# Refining a minibinder against a Roadblock/LAMTOR2 protein

The target is a Roadblock/LAMTOR2 domain-containing protein from Chloroflexota, and the binder is a 91-residue miniprotein.

Target sequence: MISGSGQQTESLPADTPTLPEKVSKHLQDLWYESGAEMVILLNTNREPLQVIGETDQNKISHLAAFVADNFMAVTELASLLGDNTSTFKSSYHEGNQYNIYSLDINGDLLLSIVFDAKRKPGPIWIFARQAAAALASLFPARTQ

Starting design: KKVAFEVKLGPSTIIKVAAIEKDDGSYEILFRSYDADDPNAHKNAYDVSGSLLSADSLHDFIREYFENEFDDPGAAAVAEEVIARIDAAFA

Co-folded model of the target and the binder:
């Protein structure tokens, strides 16, 4: 049964993809369209949930830890603005070989894009925003 | 060295800017944008940050922020104002 079947059966060519399959498609599209080296969906507890473009688990773990630790950090910058209660939406980290662009999806999930340091972030920024918006539509709205 | 200020874009958009020049010569920057007419501005403010930026990368980041975050014909001019104020503060 192509549609209407329960979640217990192995998928035939499905016209109703599961949530993980929908997520994977958005990440694969982002990775392909942006030309990124790696796309990571992770939670705020440093756990990679899905990864496209990389299979080395040590590299994946180091990047996920770096992203989670630095994305939500209250910085001296926020204190200069006199208000630490803003919604945090995105950050960019420049590296020697790779740049990293990360976005908040719903307060619980982060989308991170790792790309060659020779590339400017503008095109990555656009594709990442589109993907984050699509992913946000698949999950409950952020509360408070 | 540290700098903080705000700029306006269009009729009601406020962008708060904070930047730090670090001892190793790299830069950090934070943009916080909100609609001044929004009664819930503090809850709806949107932050974009950049870190580990070189001087040239800082300028590019500022230009791309204004180009990509806003659909306003004045955005490029505001980006250059922001760059000029940051450069002056760190001179």
């Amino acid at each position: 049964m192509i549609s209407g079947s329960g979640q217990q059966t192995e998928s035939l060519p499905a016209d109703t993809p599961t949530l993980p399959e929908k997520v994977s498609k958005h990440l694969q599209d982002l990775w392909y369209e942006s030309g990124a080296e790696m796309v990571i969906l992770l939670n705020t507890n440093r756990e990679p949930l899905q990864v496209i473009g990389e299979t080395d688990q040590n590299k994946i773990s180091h990047l996920a830890a770096f992203v989670a630790d630095n994305f939500m950090a209250v910085t001296e910058l926020a204190s200069l603005l006199g208000d630490n209660t803003s919604t945090f939406k995105s950050s960019y980290h420049e590296g020697n070989q790779y740049n990293i662009y990360s976005l908040d999806i719903n307060g619980d999930l982060l989308l991170s894009i790792v790309f060659d340091a020779k590339r400017k972030p503008g095109p990555i920024w656009i594709f990442a925003r589109q993907a984050a918006a699509a992913l946000a539509s698949l999950f409950p709205a952020r509360t408070q | 060295k540290k700098v903080a200020f705000e700029v306006k874009l269009g009729p009601s958009t406020i962008i708060k800017v904070a930047a730090i020049e670090k001892d190793d010569g790299s830069y950090e920057i934070l943009f916080r944008s909100y609609d001044a007419d929004d009664p819930n501005a503090h809850k709806n403010a949107y932050d974009v940050s950049g870190s580990l930026l070189s001087a040239d990368s800082l300028h590019d980041f500022i230009r791309e922020y204004f180009e990509n975050e806003f659909d306003d014909p004045g955005a490029a001019a505001v980006a250059e104002e922001v760059i000029a104020r940051i450069d002056a503060a760190f001179a």

The binder's fourth strand pairs with the target's Ser90–Glu94 strand through backbone hydrogen bonds. Its first three strands cover target Leu77, Leu80 and Leu81, while its helix rests against target Tyr92 and Trp125. Throughout, residues numbered below 70 are the binder's, and the rest are the target's.

All structures and outcomes here are computed, and none has been confirmed by experiment.

## 1. Asp47Tyr

Asp47, on the pairing strand, hydrogen-bonds to target Ser86 and touches Phe88. With tyrosine, predicted binding is about the same, so aspartate stays. The new residue packs against Ser86 and Phe88 and hydrogen-bonds to the Asp83 backbone, perhaps compensating for the lost bond.

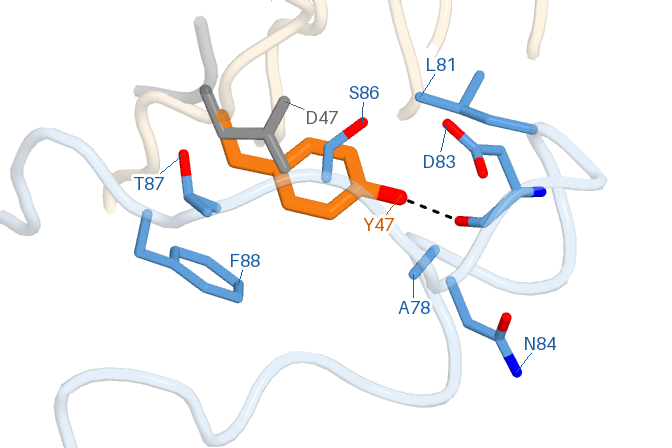
Asp47Tyr near target Asp83, Ser86 and Phe88, with the old side chain gray, the new one orange and the target's residues blue. The close-ups each come from a single predicted structure, whose polar contacts are dashed; a bond that most other predictions lack is treated as absent in the text.

## 2. Glu28Asp

Glu28, on the third strand, lies against target Leu77. The modelled interaction gets stronger with aspartate, making this the running best. Asp28 touches the same leucine, so its contacts offer no clear explanation.

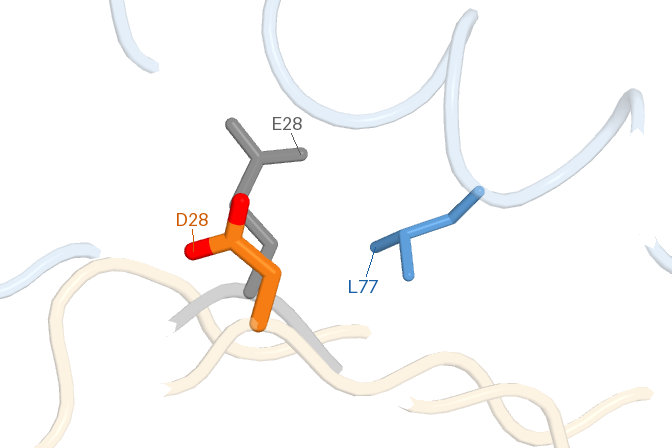
Glu28Asp beside target Leu77.

## 3. Phe61Trp

From the binder's helix, Phe61 contacts target Tyr92 and Trp125. Tryptophan makes a poorer predicted binder. It keeps both partners, but Arg32 loses target Ser86, suggesting that the larger ring shifts the binder.

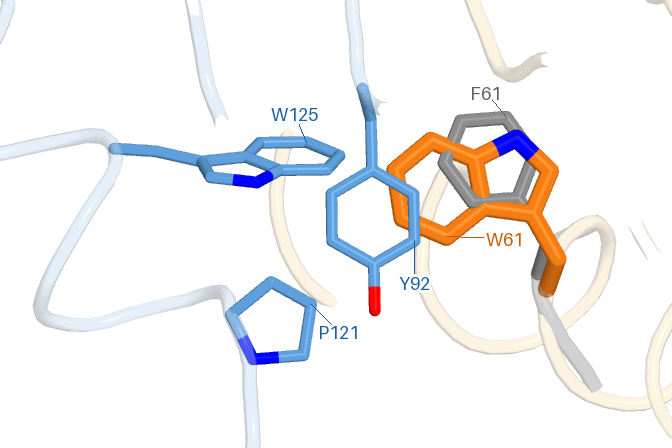
Phe61Trp with target Tyr92 and Trp125, the old binder laid onto the new pose.

## 4. Glu64Val

Glu64, also in the helix, leans on target Trp125. The replacement brings a predicted loss. Valine still reaches the ring, but a short side chain branched near the backbone may suit this helical site badly.

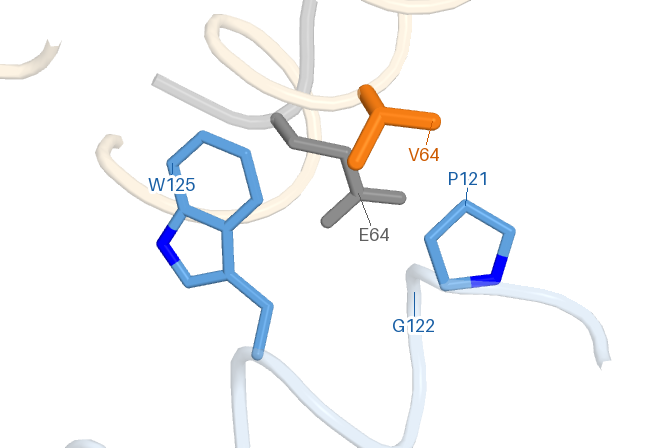
Glu64Val near target Pro121, Gly122 and Trp125.

## 5. Glu69Leu

Glu69 forms a salt bridge with target Arg129. With leucine, the modelled interaction gets weaker. Leu69 settles against Trp125, which apparently cannot make up for the missing charge pair.

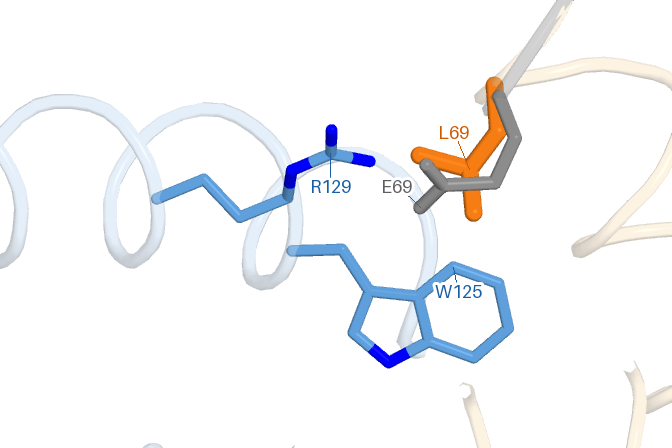
Glu69Leu with target Trp125 and Arg129, the old binder laid onto the new pose.

## 6. Leu53Phe

Just past the pairing strand, Leu53 touches target Tyr92 and Glu94. This variant is a poorer predicted binder. Phenylalanine keeps those neighbors, but backbone bonds to target Thr87 disappear, so its bulk may disturb the strand's other end.

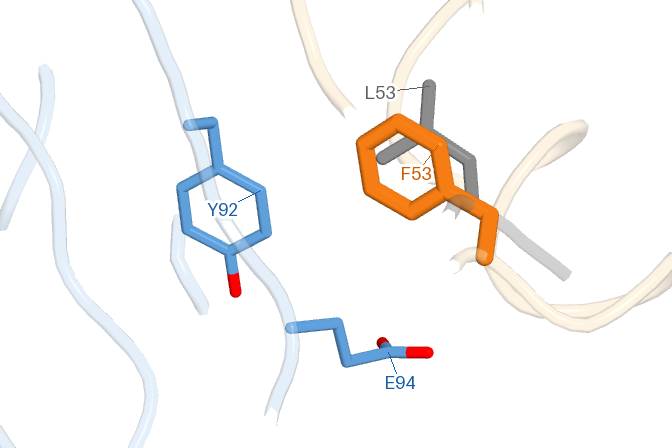
Leu53Phe beside target Tyr92 and Glu94.

## 7. Ala18Ser/Asp47Thr/Ser49Asp/Asn68Gln

Ala18 nestles among target Leu77, Leu80 and Leu81, Asp47 and Ser49 make strand-pairing bonds, and Asn68 grazes Trp125 and Arg129. Together the replacements cause a large predicted loss. The complex cannot be modelled reliably, leaving no contacts to interpret. A hydroxyl among leucines or a disturbed strand could be responsible, but neither is tested alone.

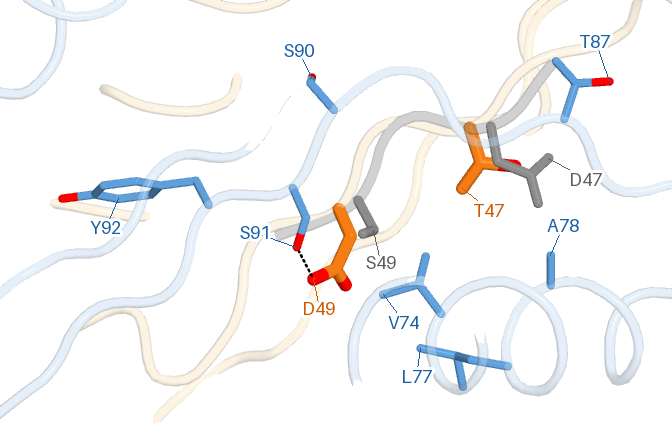
Asp47Thr and Ser49Asp near target Thr87, Ser90, Ser91 and Tyr92.

## 8. Ala19Gly/Arg32Tyr/Ala45Ile/Gly50Tyr

Arg32 touches target Leu81 and hydrogen-bonds to Asn84 and Ser86, while Ala45 touches Ser86 and pairs with the Thr87 backbone. Ala19 only brushes Leu77 and Leu80, as Gly50 does Tyr92.

The modelled interaction gets weaker. Tyr50 gains packing on Tyr92, but Tyr32 retains only Leu81, Ile45 makes glancing contact and Gly19 has no steady partner. Lost hydrogen bonds to the target's loop are a plausible cause, though no single replacement can be blamed.

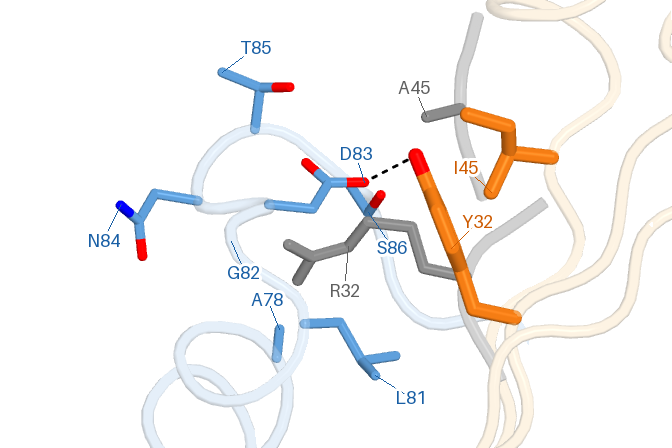
Arg32Tyr and Ala45Ile along the target stretch from Leu81 to Ser86.

## 9. Glu69Phe

Phenylalanine now replaces the glutamate that pairs with target Arg129. The result is a predicted loss. The ring lies against Trp125 and Arg129, but as with leucine, packing seems a poor substitute for charge.

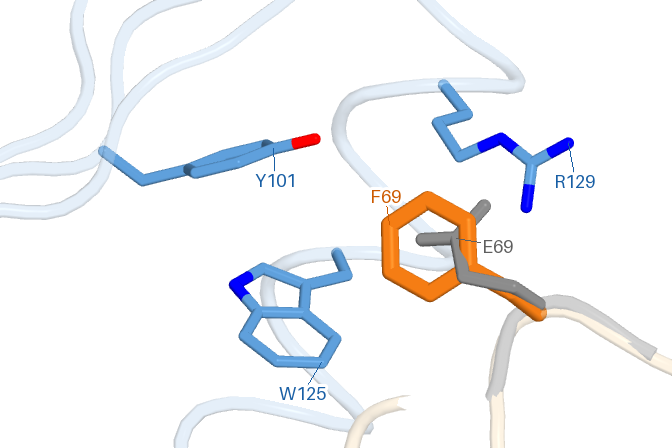
Glu69Phe with target Tyr101, Trp125 and Arg129, the old binder laid onto the new pose.

## 10. Asn68Leu

Asn68, in the helix, makes only faint contact with target Trp125 and Arg129. Leucine gives a better predicted binder and joins Asp28 in the running best. It packs against both residues, probably because a nonpolar side chain suits the indole face and the arginine's hydrocarbon stem. The neighboring Glu69 keeps its charge.

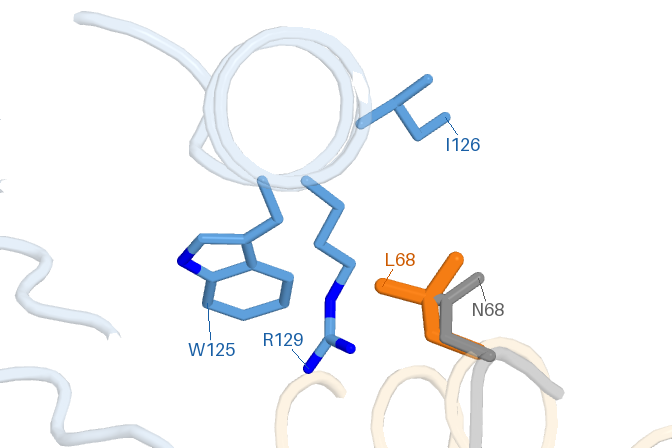
Asn68Leu near target Trp125, Ile126 and Arg129.

## 11. Ile29Val

Ile29, on the third strand, scarcely reaches target Leu77. Predicted binding is essentially unchanged, and isoleucine is kept. Valine is just as peripheral, so the missing methyl group probably matters little.

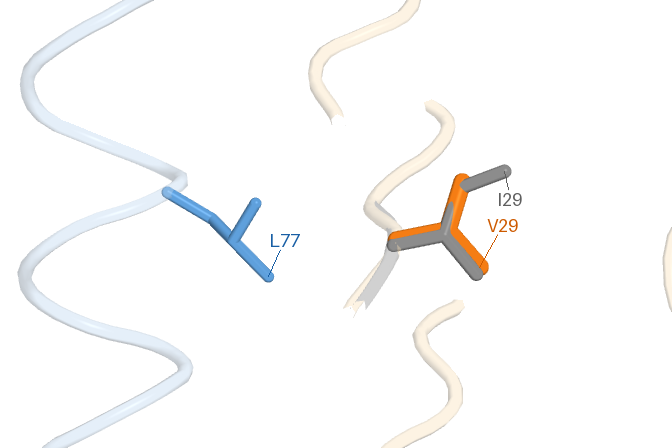
Ile29Val near target Leu77.

## 12. Ala45Gln/Asp47Gln/Ser49Ile/Ser51Phe

These positions all make backbone bonds to the target between Thr87 and Glu94. Asp47 also hydrogen-bonds to Ser86, and Ser51 to Asn70 and His93.

The modelled interaction gets much weaker. Backbone pairing largely survives, with Ile49 touching Ser91 and Phe51 touching Thr75, Ser91 and His93. However, those additional hydrogen bonds vanish and Leu30 loses target Leu81. The combined bulk may unseat the binder, though the individual effects cannot be separated.

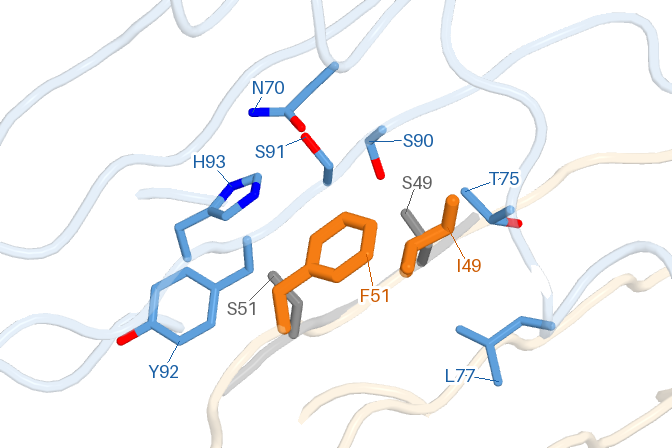
Ser51Phe and Ser49Ile near target Thr75, Ser91 and His93.

## 13. Phe61Met

Phe61 spans target Tyr92 and Trp125. Methionine here brings a large predicted loss. It holds Tyr92 but loses Trp125. Taken with the tryptophan variant, this suggests the site needs a ring of about phenylalanine's size.

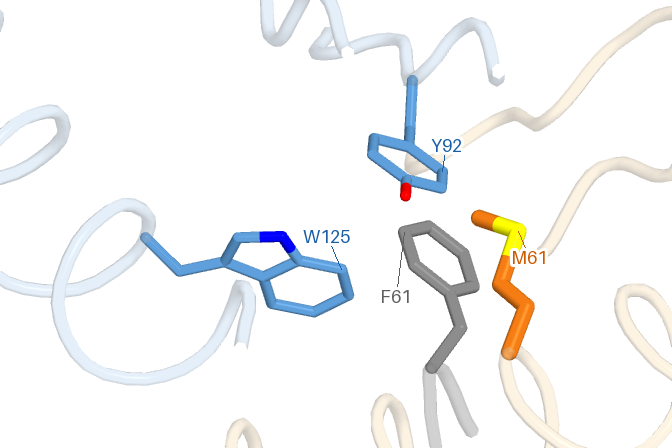
Phe61Met with target Tyr92 and Trp125.

## 14. Glu69Met

In the running best, Glu69 forms salt bridges with target Lys89 and Arg129. Methionine makes a far poorer predicted binder. It packs on Trp125 and Arg129 but cannot pair with either charge, which again points to a need for the acid.

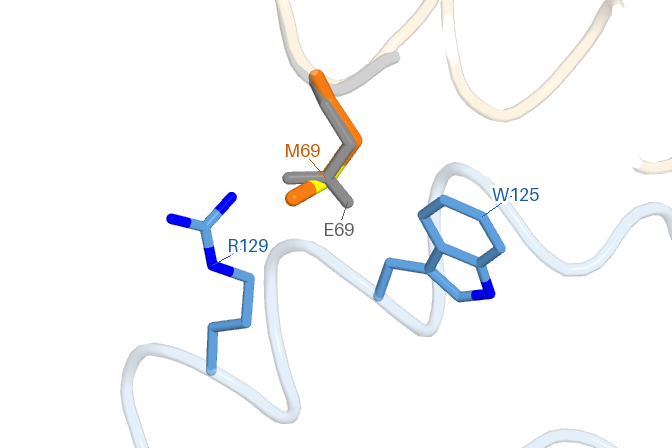
Glu69Met with target Trp125 and Arg129, the old binder laid onto the new pose.

## 15. Asp47Glu

Asp47 hydrogen-bonds to target Ser86 and to the backbone of Thr87, Lys89 and Ser90. With glutamate, the modelled interaction gets much weaker. The Ser86 bond goes, backbone pairing shifts to Phe88 and Ser90, and Arg32 and Ala45 also lose Ser86. Since tyrosine gave up that same bond harmlessly, the wider rearrangement is the likelier cause.

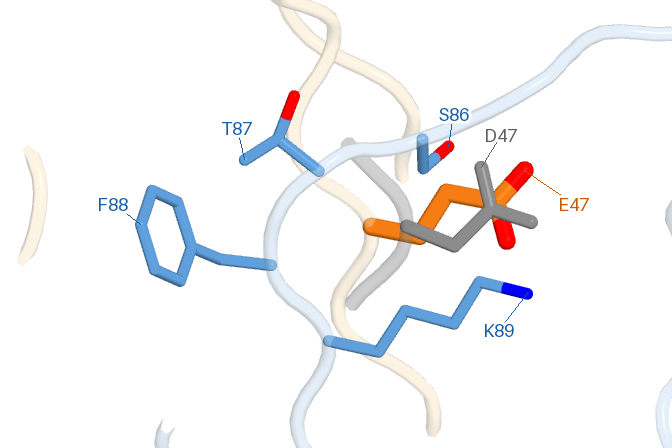
Asp47Glu near target Ser86, Thr87, Phe88 and Lys89.

## 16. Tyr46Glu

At the start of the pairing strand, Tyr46 rests on target Thr87 and Lys89. Glutamate delivers a predicted gain and is carried into the running best. It still packs against Lys89 and adds a salt bridge to it, so complementary charge is the likely benefit.

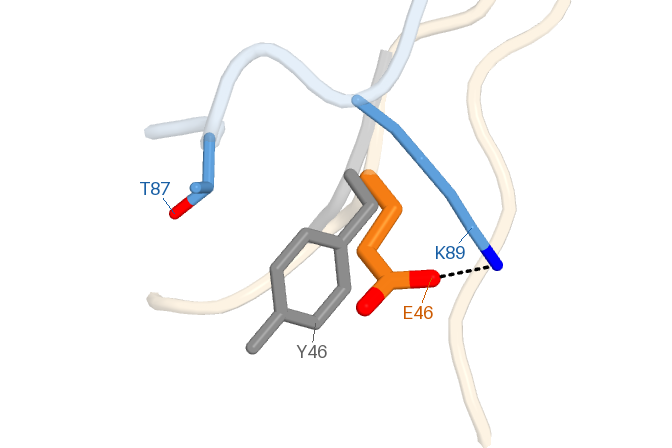
Tyr46Glu beside target Thr87 and Lys89.

## 17. Glu6Gln/Pro11Glu/Glu64Met/Glu67Asp

Glu64 contacts target Trp125, while Glu6, Pro11 and Glu67 have no consistent target partner. The variant is a better predicted binder, and all its replacements are kept. Only Met64 touches the target, again at Trp125. Its long, flexible side chain may cover the ring better than valine did, but the gain belongs to the group.

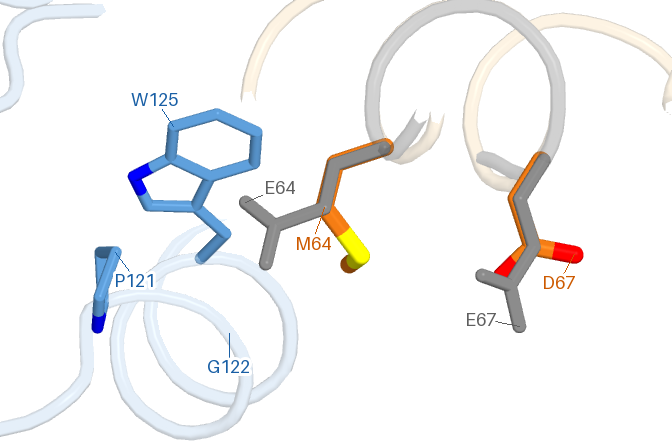
Glu64Met and Glu67Asp near target Pro121, Gly122 and Trp125.

## What this target wants from a binder

The best design overall carries Glu6Gln/Pro11Glu/Glu28Asp/Tyr46Glu/Glu64Met/Glu67Asp/Asn68Leu. It is a far better predicted binder than the starting design, and its interface is modelled with confidence.

Final design: KKVAFQVKLGESTIIKVAAIEKDDGSYDILFRSYDADDPNAHKNAEDVSGSLLSADSLHDFIRMYFDLEFDDPGAAAVAEEVIARIDAAFA

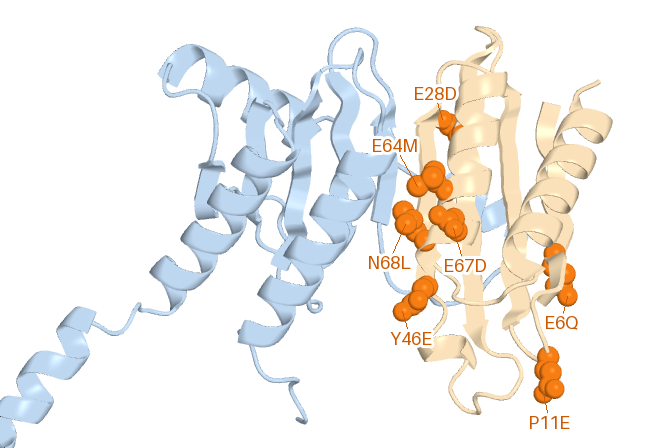
The final complex, with the target pale blue, the binder pale orange and side chains that differ from the start as orange spheres.

The predictions favor a binder strand paired with the target from Thr87 to Glu94, keeping Ala45, Asp47, Ser49 and Ser51, with Arg32 holding target Ser86 nearby. Nonpolar Ala18, Ile20 and Leu30 cover the target's Leu77, Leu80 and Leu81, although they are never varied alone. At that patch's edge, position 28 does better with aspartate than glutamate.

Around target Trp125, the models prefer phenylalanine at 61 and leucine at 68, and accommodate methionine at 64. Target Lys89 and Arg129 call for acidic partners, supplied by Glu46 and Glu69.

The changes predicted to cost binding are a hydrophobic residue at 69, tryptophan or methionine at 61, valine at 64, phenylalanine at 53, glutamate at 47, and several bulkier side chains at once along the pairing strand.